Nanobody recognition of a Bacillaceae acylphosphatase

The target was an acylphosphatase from Bacillaceae, a small enzyme that hydrolyzes acyl phosphates. The site lay where a helix runs alongside a beta strand, offering both hydrophobic side chains and exposed backbone. All structures and outcomes here were computed rather than measured, so every effect on binding is a prediction.

Target sequence: MIAHIIATGKVQGVGFRFTVQQKAISFEITGWVKNLEDGSVEIEAEGTSEQLNIFIQSLKKELNPFVKIKDLHIEVKDVLKGYKKFRVLY

Starting nanobody sequence: EVQLVESGGGLVQPGRSLTLSCAASGFTFNSYFVGWYRQAPGKQRELVAAIFLVLLKYADSVKGRFTISRDNAKNSIYLQMNSLRPEDTALYYCARSRSSNTPGGPDYWGQGTQVTVSS

Numbering is sequential along each chain, without an antibody scheme. In the starting binder, Phe33 of CDR1 rested against target Ile74 and Val76. CDR2 residues 52 to 55 lay along the helix, while binder Lys57 formed a salt bridge with target Asp71. CDR3 residues 98 to 101 followed the strand. Each candidate was compared with the baseline, the best design up to that point.

When R98F+S100Y was applied to the binder, predicted binding went down. In CDR3, Arg98 and Ser100 had made backbone hydrogen bonds to target Val76 and Ile74, respectively. The candidate could not be placed reliably, so its contacts were unknown, but two aromatic rings may have crowded this close pairing of chains. The starting design remained the baseline.

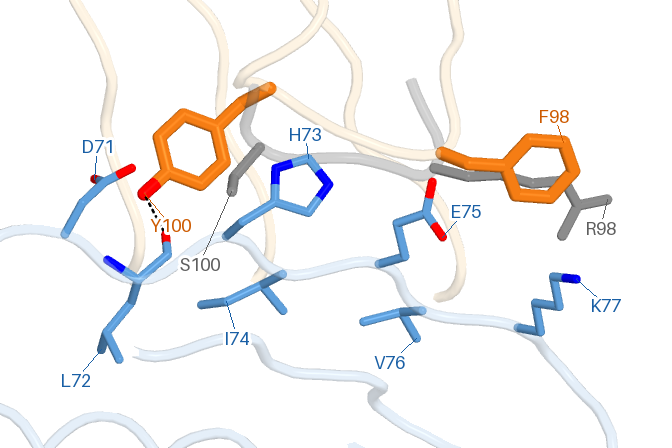
R98F+S100Y beside target residues Asp71 to Lys77, with old side chains gray, new ones orange and target residues blue. Throughout, dashed lines are the polar contacts of just the one model drawn; the text follows the consensus of the predictions, so the two can differ.

In the F52I+L55I variant, modeled recognition of the target was poorer. Binder Phe52 had touched target Met1 and Val76, while Leu55 lay against Asn53, Ile56 and Gln57 of the target helix. No dependable arrangement emerged for the candidate. Isoleucine branches close to the backbone and may have fitted CDR2 less well, though neither mutation could be blamed alone. Both were dropped.

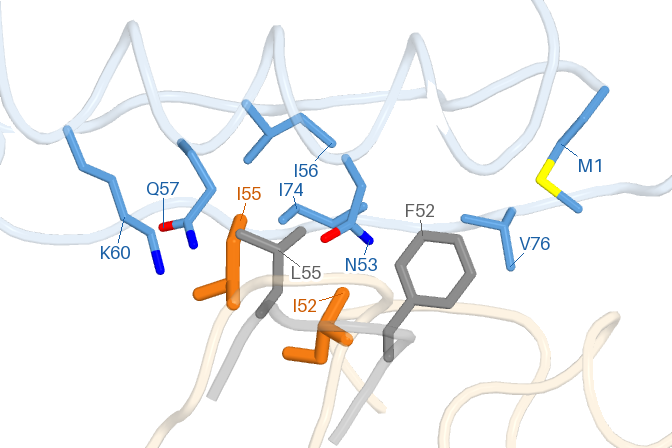
F52I+L55I, laid onto the earlier pose, near target Met1, Asn53, Ile56, Gln57 and Val76.

The CDR2 mutation V54E was predicted to make the nanobody bind better. Val54 had contacted target Gln57 and made a backbone hydrogen bond to target Asn53, whereas Glu54 only grazed them. The contacts therefore did not explain the gain, although a polar side chain might suit a partly exposed position better than valine. This candidate became the baseline.

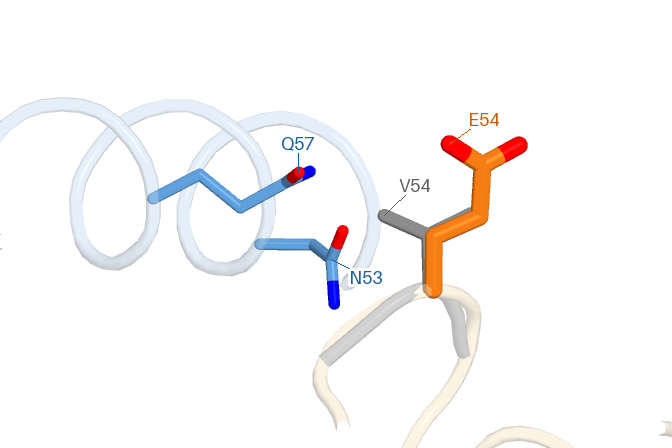
V54E beside target Asn53 and Gln57.

By the model's reckoning, the S31K variant was about as good a binder as the baseline. In CDR1, Ser31 had scarcely reached the target, while Lys31 lay against target Met1 and formed a salt bridge with target Asp78. Binder Glu54 gained a backbone hydrogen bond to target Asn53, but binder Phe52 lost its own bond to that residue and its contact with Met1. Gains and losses may have canceled, and the baseline was unchanged.

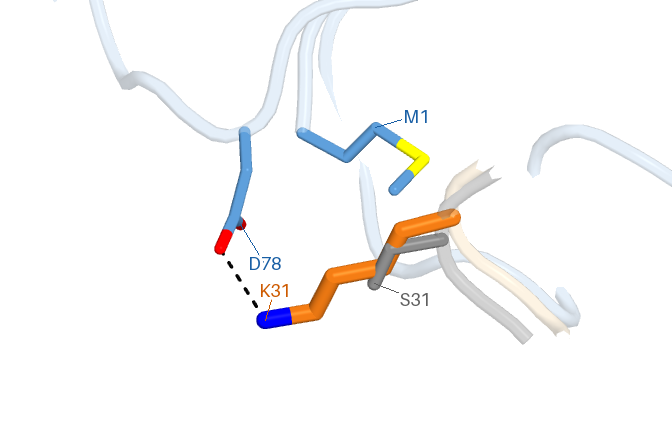
S31K beside target Met1 and Asp78.

With E54N+N101S applied, predicted binding was enhanced. Binder Asn54 made the backbone hydrogen bond to target Asn53 that Glu54 had lacked. In CDR3, Asn101 had leaned on target His73 while bonding to target Asp71; the shorter Ser101 bonded to His73 instead, and binder Ser99 lost its bond to that histidine. Either mutation could have supplied the benefit, and both were carried forward.

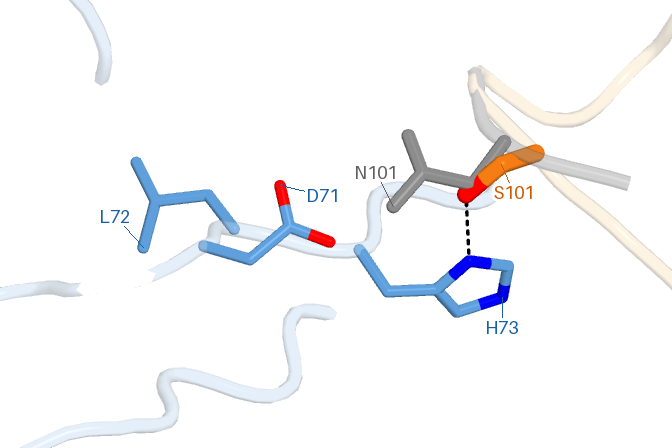
N101S beside target Asp71, Leu72 and His73.

When S31K+L53I was applied, computed binding went up. Lys31 again reached target Met1 and paired with target Asp78, while Ile53 in CDR2 kept leucine's contacts with target Ser49 and Asn53. Elsewhere, binder Asn30 gained a hydrogen bond to target Glu50, and binder Ser100 settled against target Ile74. Since S31K alone had been neutral earlier, the gain plausibly depended on Ile53 or on the lysine's changed surroundings. Both mutations entered the baseline.

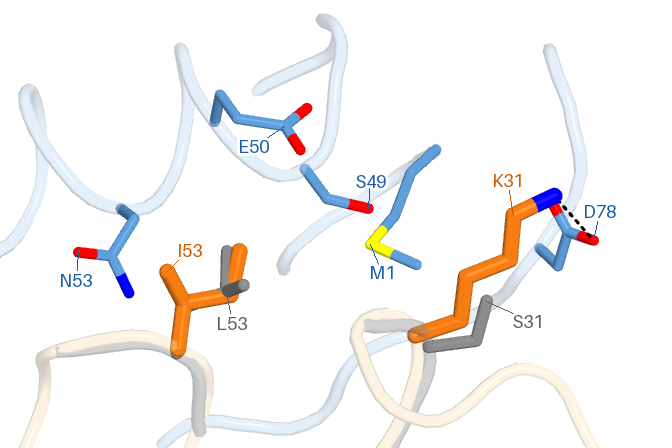
S31K+L53I beside target Met1, Ser49, Glu50, Asn53 and Asp78.

In the L55I variant, predicted recognition was essentially unchanged. Binder Leu55 had touched target Asn53, Ile56 and Gln57, whereas Ile55 retained only Ile56, suggesting that this hydrophobic contact was the useful one. The result also cast suspicion on F52I in the earlier pair, although the background differed. The baseline kept leucine.

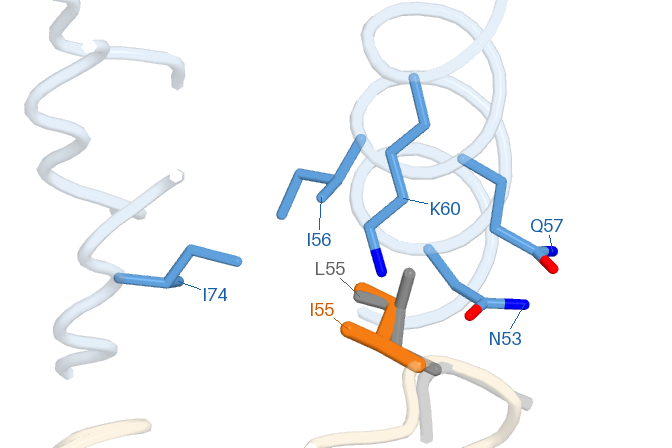
L55I among target Asn53, Ile56, Gln57, Lys60 and Ile74.

The pair N30K+R98D was predicted to make the nanobody bind far worse. Binder Asn30 had hydrogen-bonded to target Ser49 and Glu50, and binder Arg98 to the backbone of target Val76. The candidate's position on the target was uncertain. Aspartate at 98 may have been repelled by nearby target Glu75, or lysine at 30 may have disturbed the bonds to the helix. Neither was retained.

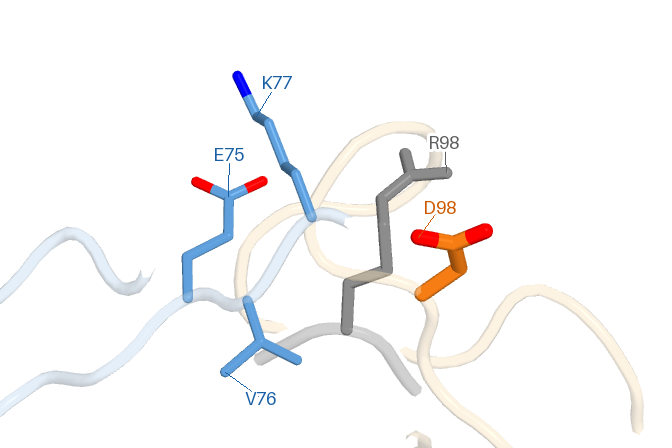
R98D, laid onto the earlier pose, near target Glu75, Val76 and Lys77.

By the model's reckoning, the S101D variant was a stronger binder than the baseline. Asp101 kept serine's hydrogen bond to target His73 and also pressed against that residue, while binder Lys57 gained a bond to the backbone of target Leu72. These additions apparently outweighed the cost of placing a negative charge near target Asp71, perhaps eased by the lysine's positive charge. The mutation was adopted.

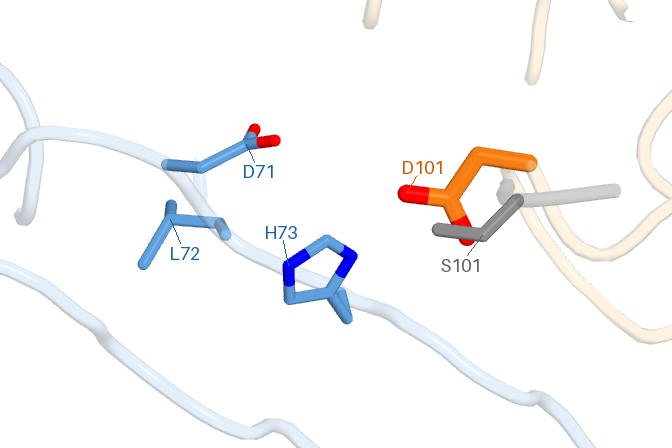
S101D beside target Asp71, Leu72 and His73.

With F52T+L55M applied, expected binding was greatly reduced. Binder Phe52 had spanned target Met1, Ser49 and Val76, and binder Leu55 had rested on target Ile56. No trustworthy complex was obtained. Small, polar threonine probably could not cover the surface that the ring had occupied, though methionine may also have contributed. The baseline stood.

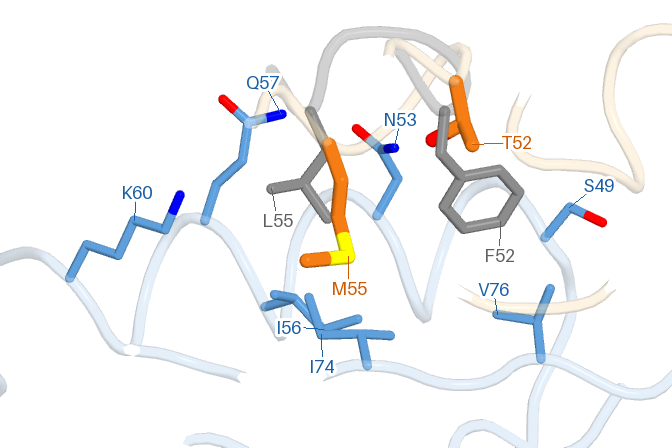
F52T+L55M, laid onto the earlier pose, near target Ser49, Asn53, Ile56, Gln57 and Val76.

In the K31S+N54V variant, modeled recognition was far poorer. Returning binder position 31 to serine removed the salt bridge to target Asp78 and left only a glancing contact with target Met1. Val54 preserved the backbone hydrogen bond to target Asn53, but restored a residue that had already fared worse than glutamate. Both reversions may have cost something, and both were discarded.

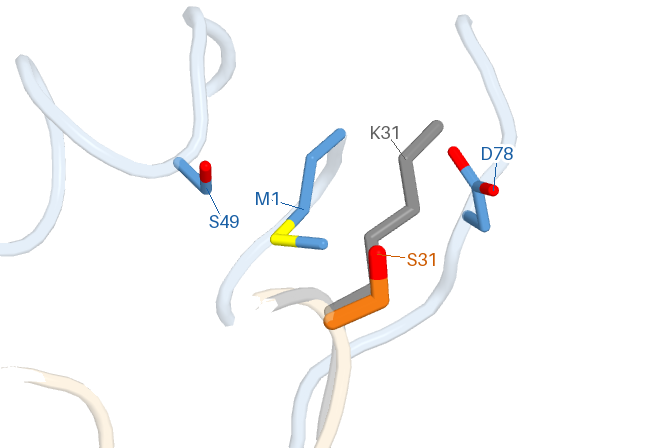
K31S beside target Met1, Ser49 and Asp78.

The CDR3 pair R98V+D101M was predicted to make the nanobody bind much worse. Val98 kept the backbone bond to target Val76 and added contact with target Glu75. Met101 still touched target His73 but no longer hydrogen-bonded to it. Binder Asn54 and Lys57 lost their bonds to target Asn53 and Leu72, and binder Ser100 sat less snugly on target Ile74, although binder Leu55 touched more of the helix. The added packing seemingly could not replace the polar interactions, and the candidate was set aside.

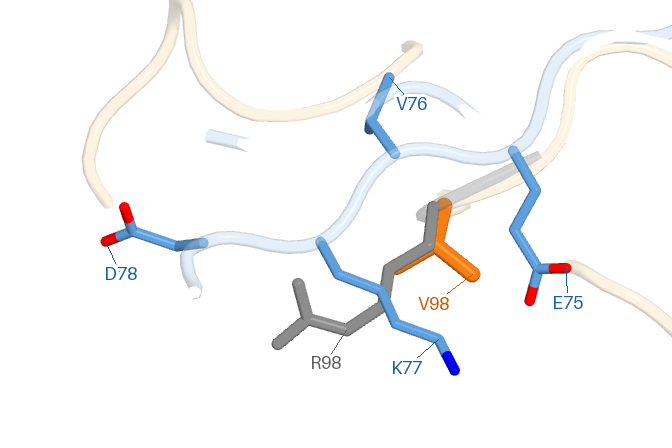
R98V beside target Glu75, Val76, Lys77 and Asp78.

By the model's reckoning, the N54E+P106A variant bound more strongly than the baseline. Glu54 made the same backbone hydrogen bond to target Asn53 as its predecessor, and neither proline nor alanine at CDR3 position 106 had lasting contact with the target. The contacts left the gain unexplained; a change in charge or loop flexibility was possible. Both mutations were carried forward.

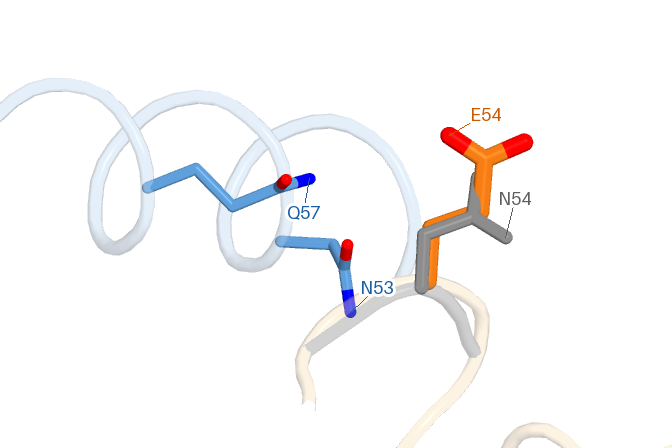
N54E beside target Asn53 and Gln57.

With K31T+S100G applied, predicted binding was sharply reduced. Binder Lys31 had engaged target Met1 and Asp78, while binder Ser100 had both touched and hydrogen-bonded to target Ile74. The new contacts could not be assigned with confidence. Threonine cannot form the salt bridge, and glycine removes a hydroxyl group while loosening the backbone, so either could have been responsible. Neither was kept.

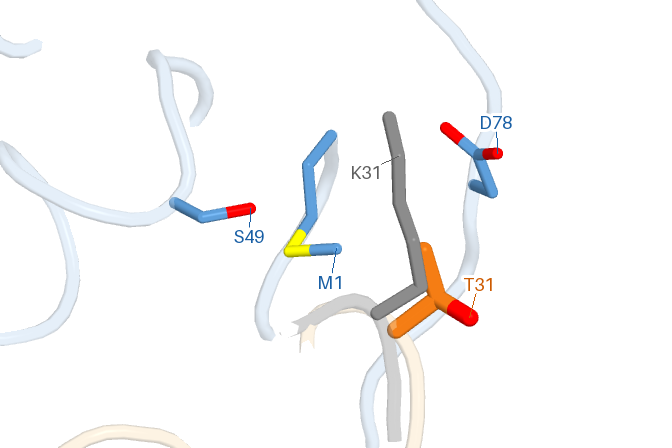
K31T beside target Met1, Ser49 and Asp78.

When F52T was applied alone, computed binding fell steeply. Phe52 had joined target Met1, Ser49 and Val76 while making a backbone hydrogen bond to target Asn53, and with threonine no convincing binding geometry remained. This mutation was thus damaging without L55M, supporting the inference that the large ring anchored CDR2 between helix and sheet. Phenylalanine stayed.

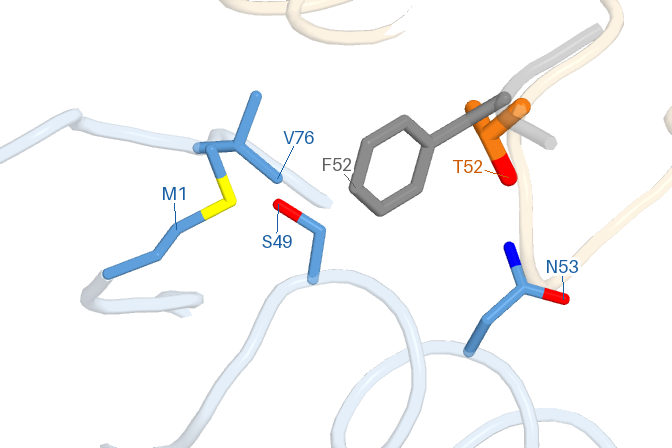
F52T, laid onto the earlier pose, near target Met1, Ser49, Asn53 and Val76.

In the S99G variant, predicted recognition was far poorer. Binder Ser99 had only brushed target Ile74 and Glu75; Gly99 made no persistent contact, and the nanobody adopted a different pose. So small a loss of contact hardly explained the result, but glycine may have loosened the CDR3 segment that paired with the strand. The mutation was rejected.

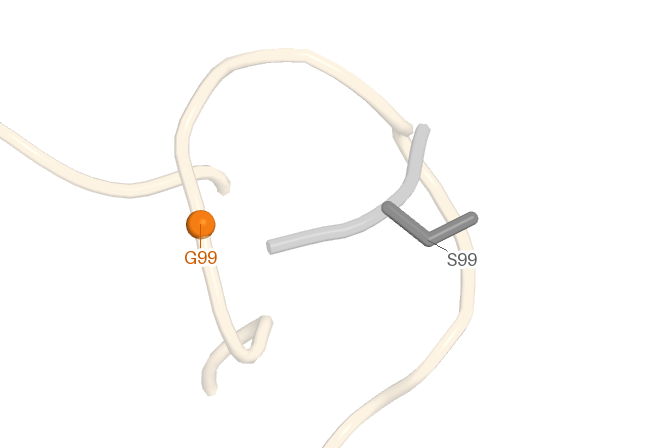
S99G, with the old binder laid onto the new pose and no target residue close enough to be drawn.

The best design overall was the N54E+P106A candidate, which differed from the start by S31K+L53I+V54E+N101D+P106A. It was predicted to bind far better than the starting nanobody, and its interface was modeled with confidence.

Final sequence: EVQLVESGGGLVQPGRSLTLSCAASGFTFNKYFVGWYRQAPGKQRELVAAIFIELLKYADSVKGRFTISRDNAKNSIYLQMNSLRPEDTALYYCARSRSSDTPGGADYWGQGTQVTVSS

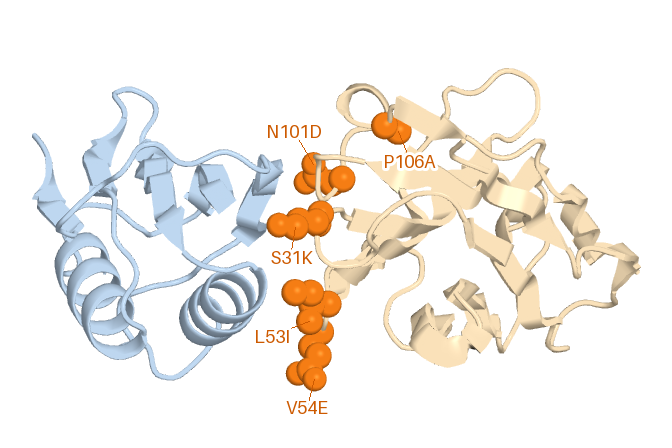
The whole final complex, with the target pale blue, the binder pale orange and side chains that differ from the start as orange spheres.

Against this target, the predictions favored a binder with an aromatic center: Phe52 over target Met1, Ser49 and Val76, accompanied by Phe33, which was never varied. Along the helix they favored aliphatic side chains at binder positions 53 and 55, with leucine or isoleucine serving at 55, and glutamate over valine at 54. Around these, the preferred design paired binder Asn30 with target Glu50, and binder Lys31 and Lys57 with target Asp78 and Asp71, although adding Lys31 alone had brought no gain.

Along the strand, the predictions favored keeping binder Arg98, Ser99 and Ser100, the segment that bonded to the backbone of target Ile74 and Val76, followed by a short hydrogen-bonding residue, preferably Asp101, facing target His73. They most clearly disfavored threonine at binder position 52 and glycine at 99. Replacing Arg98 or Ser100, removing Lys31, or introducing Lys30 or Met101 also accompanied weaker predicted binding, though that evidence came only from paired mutations.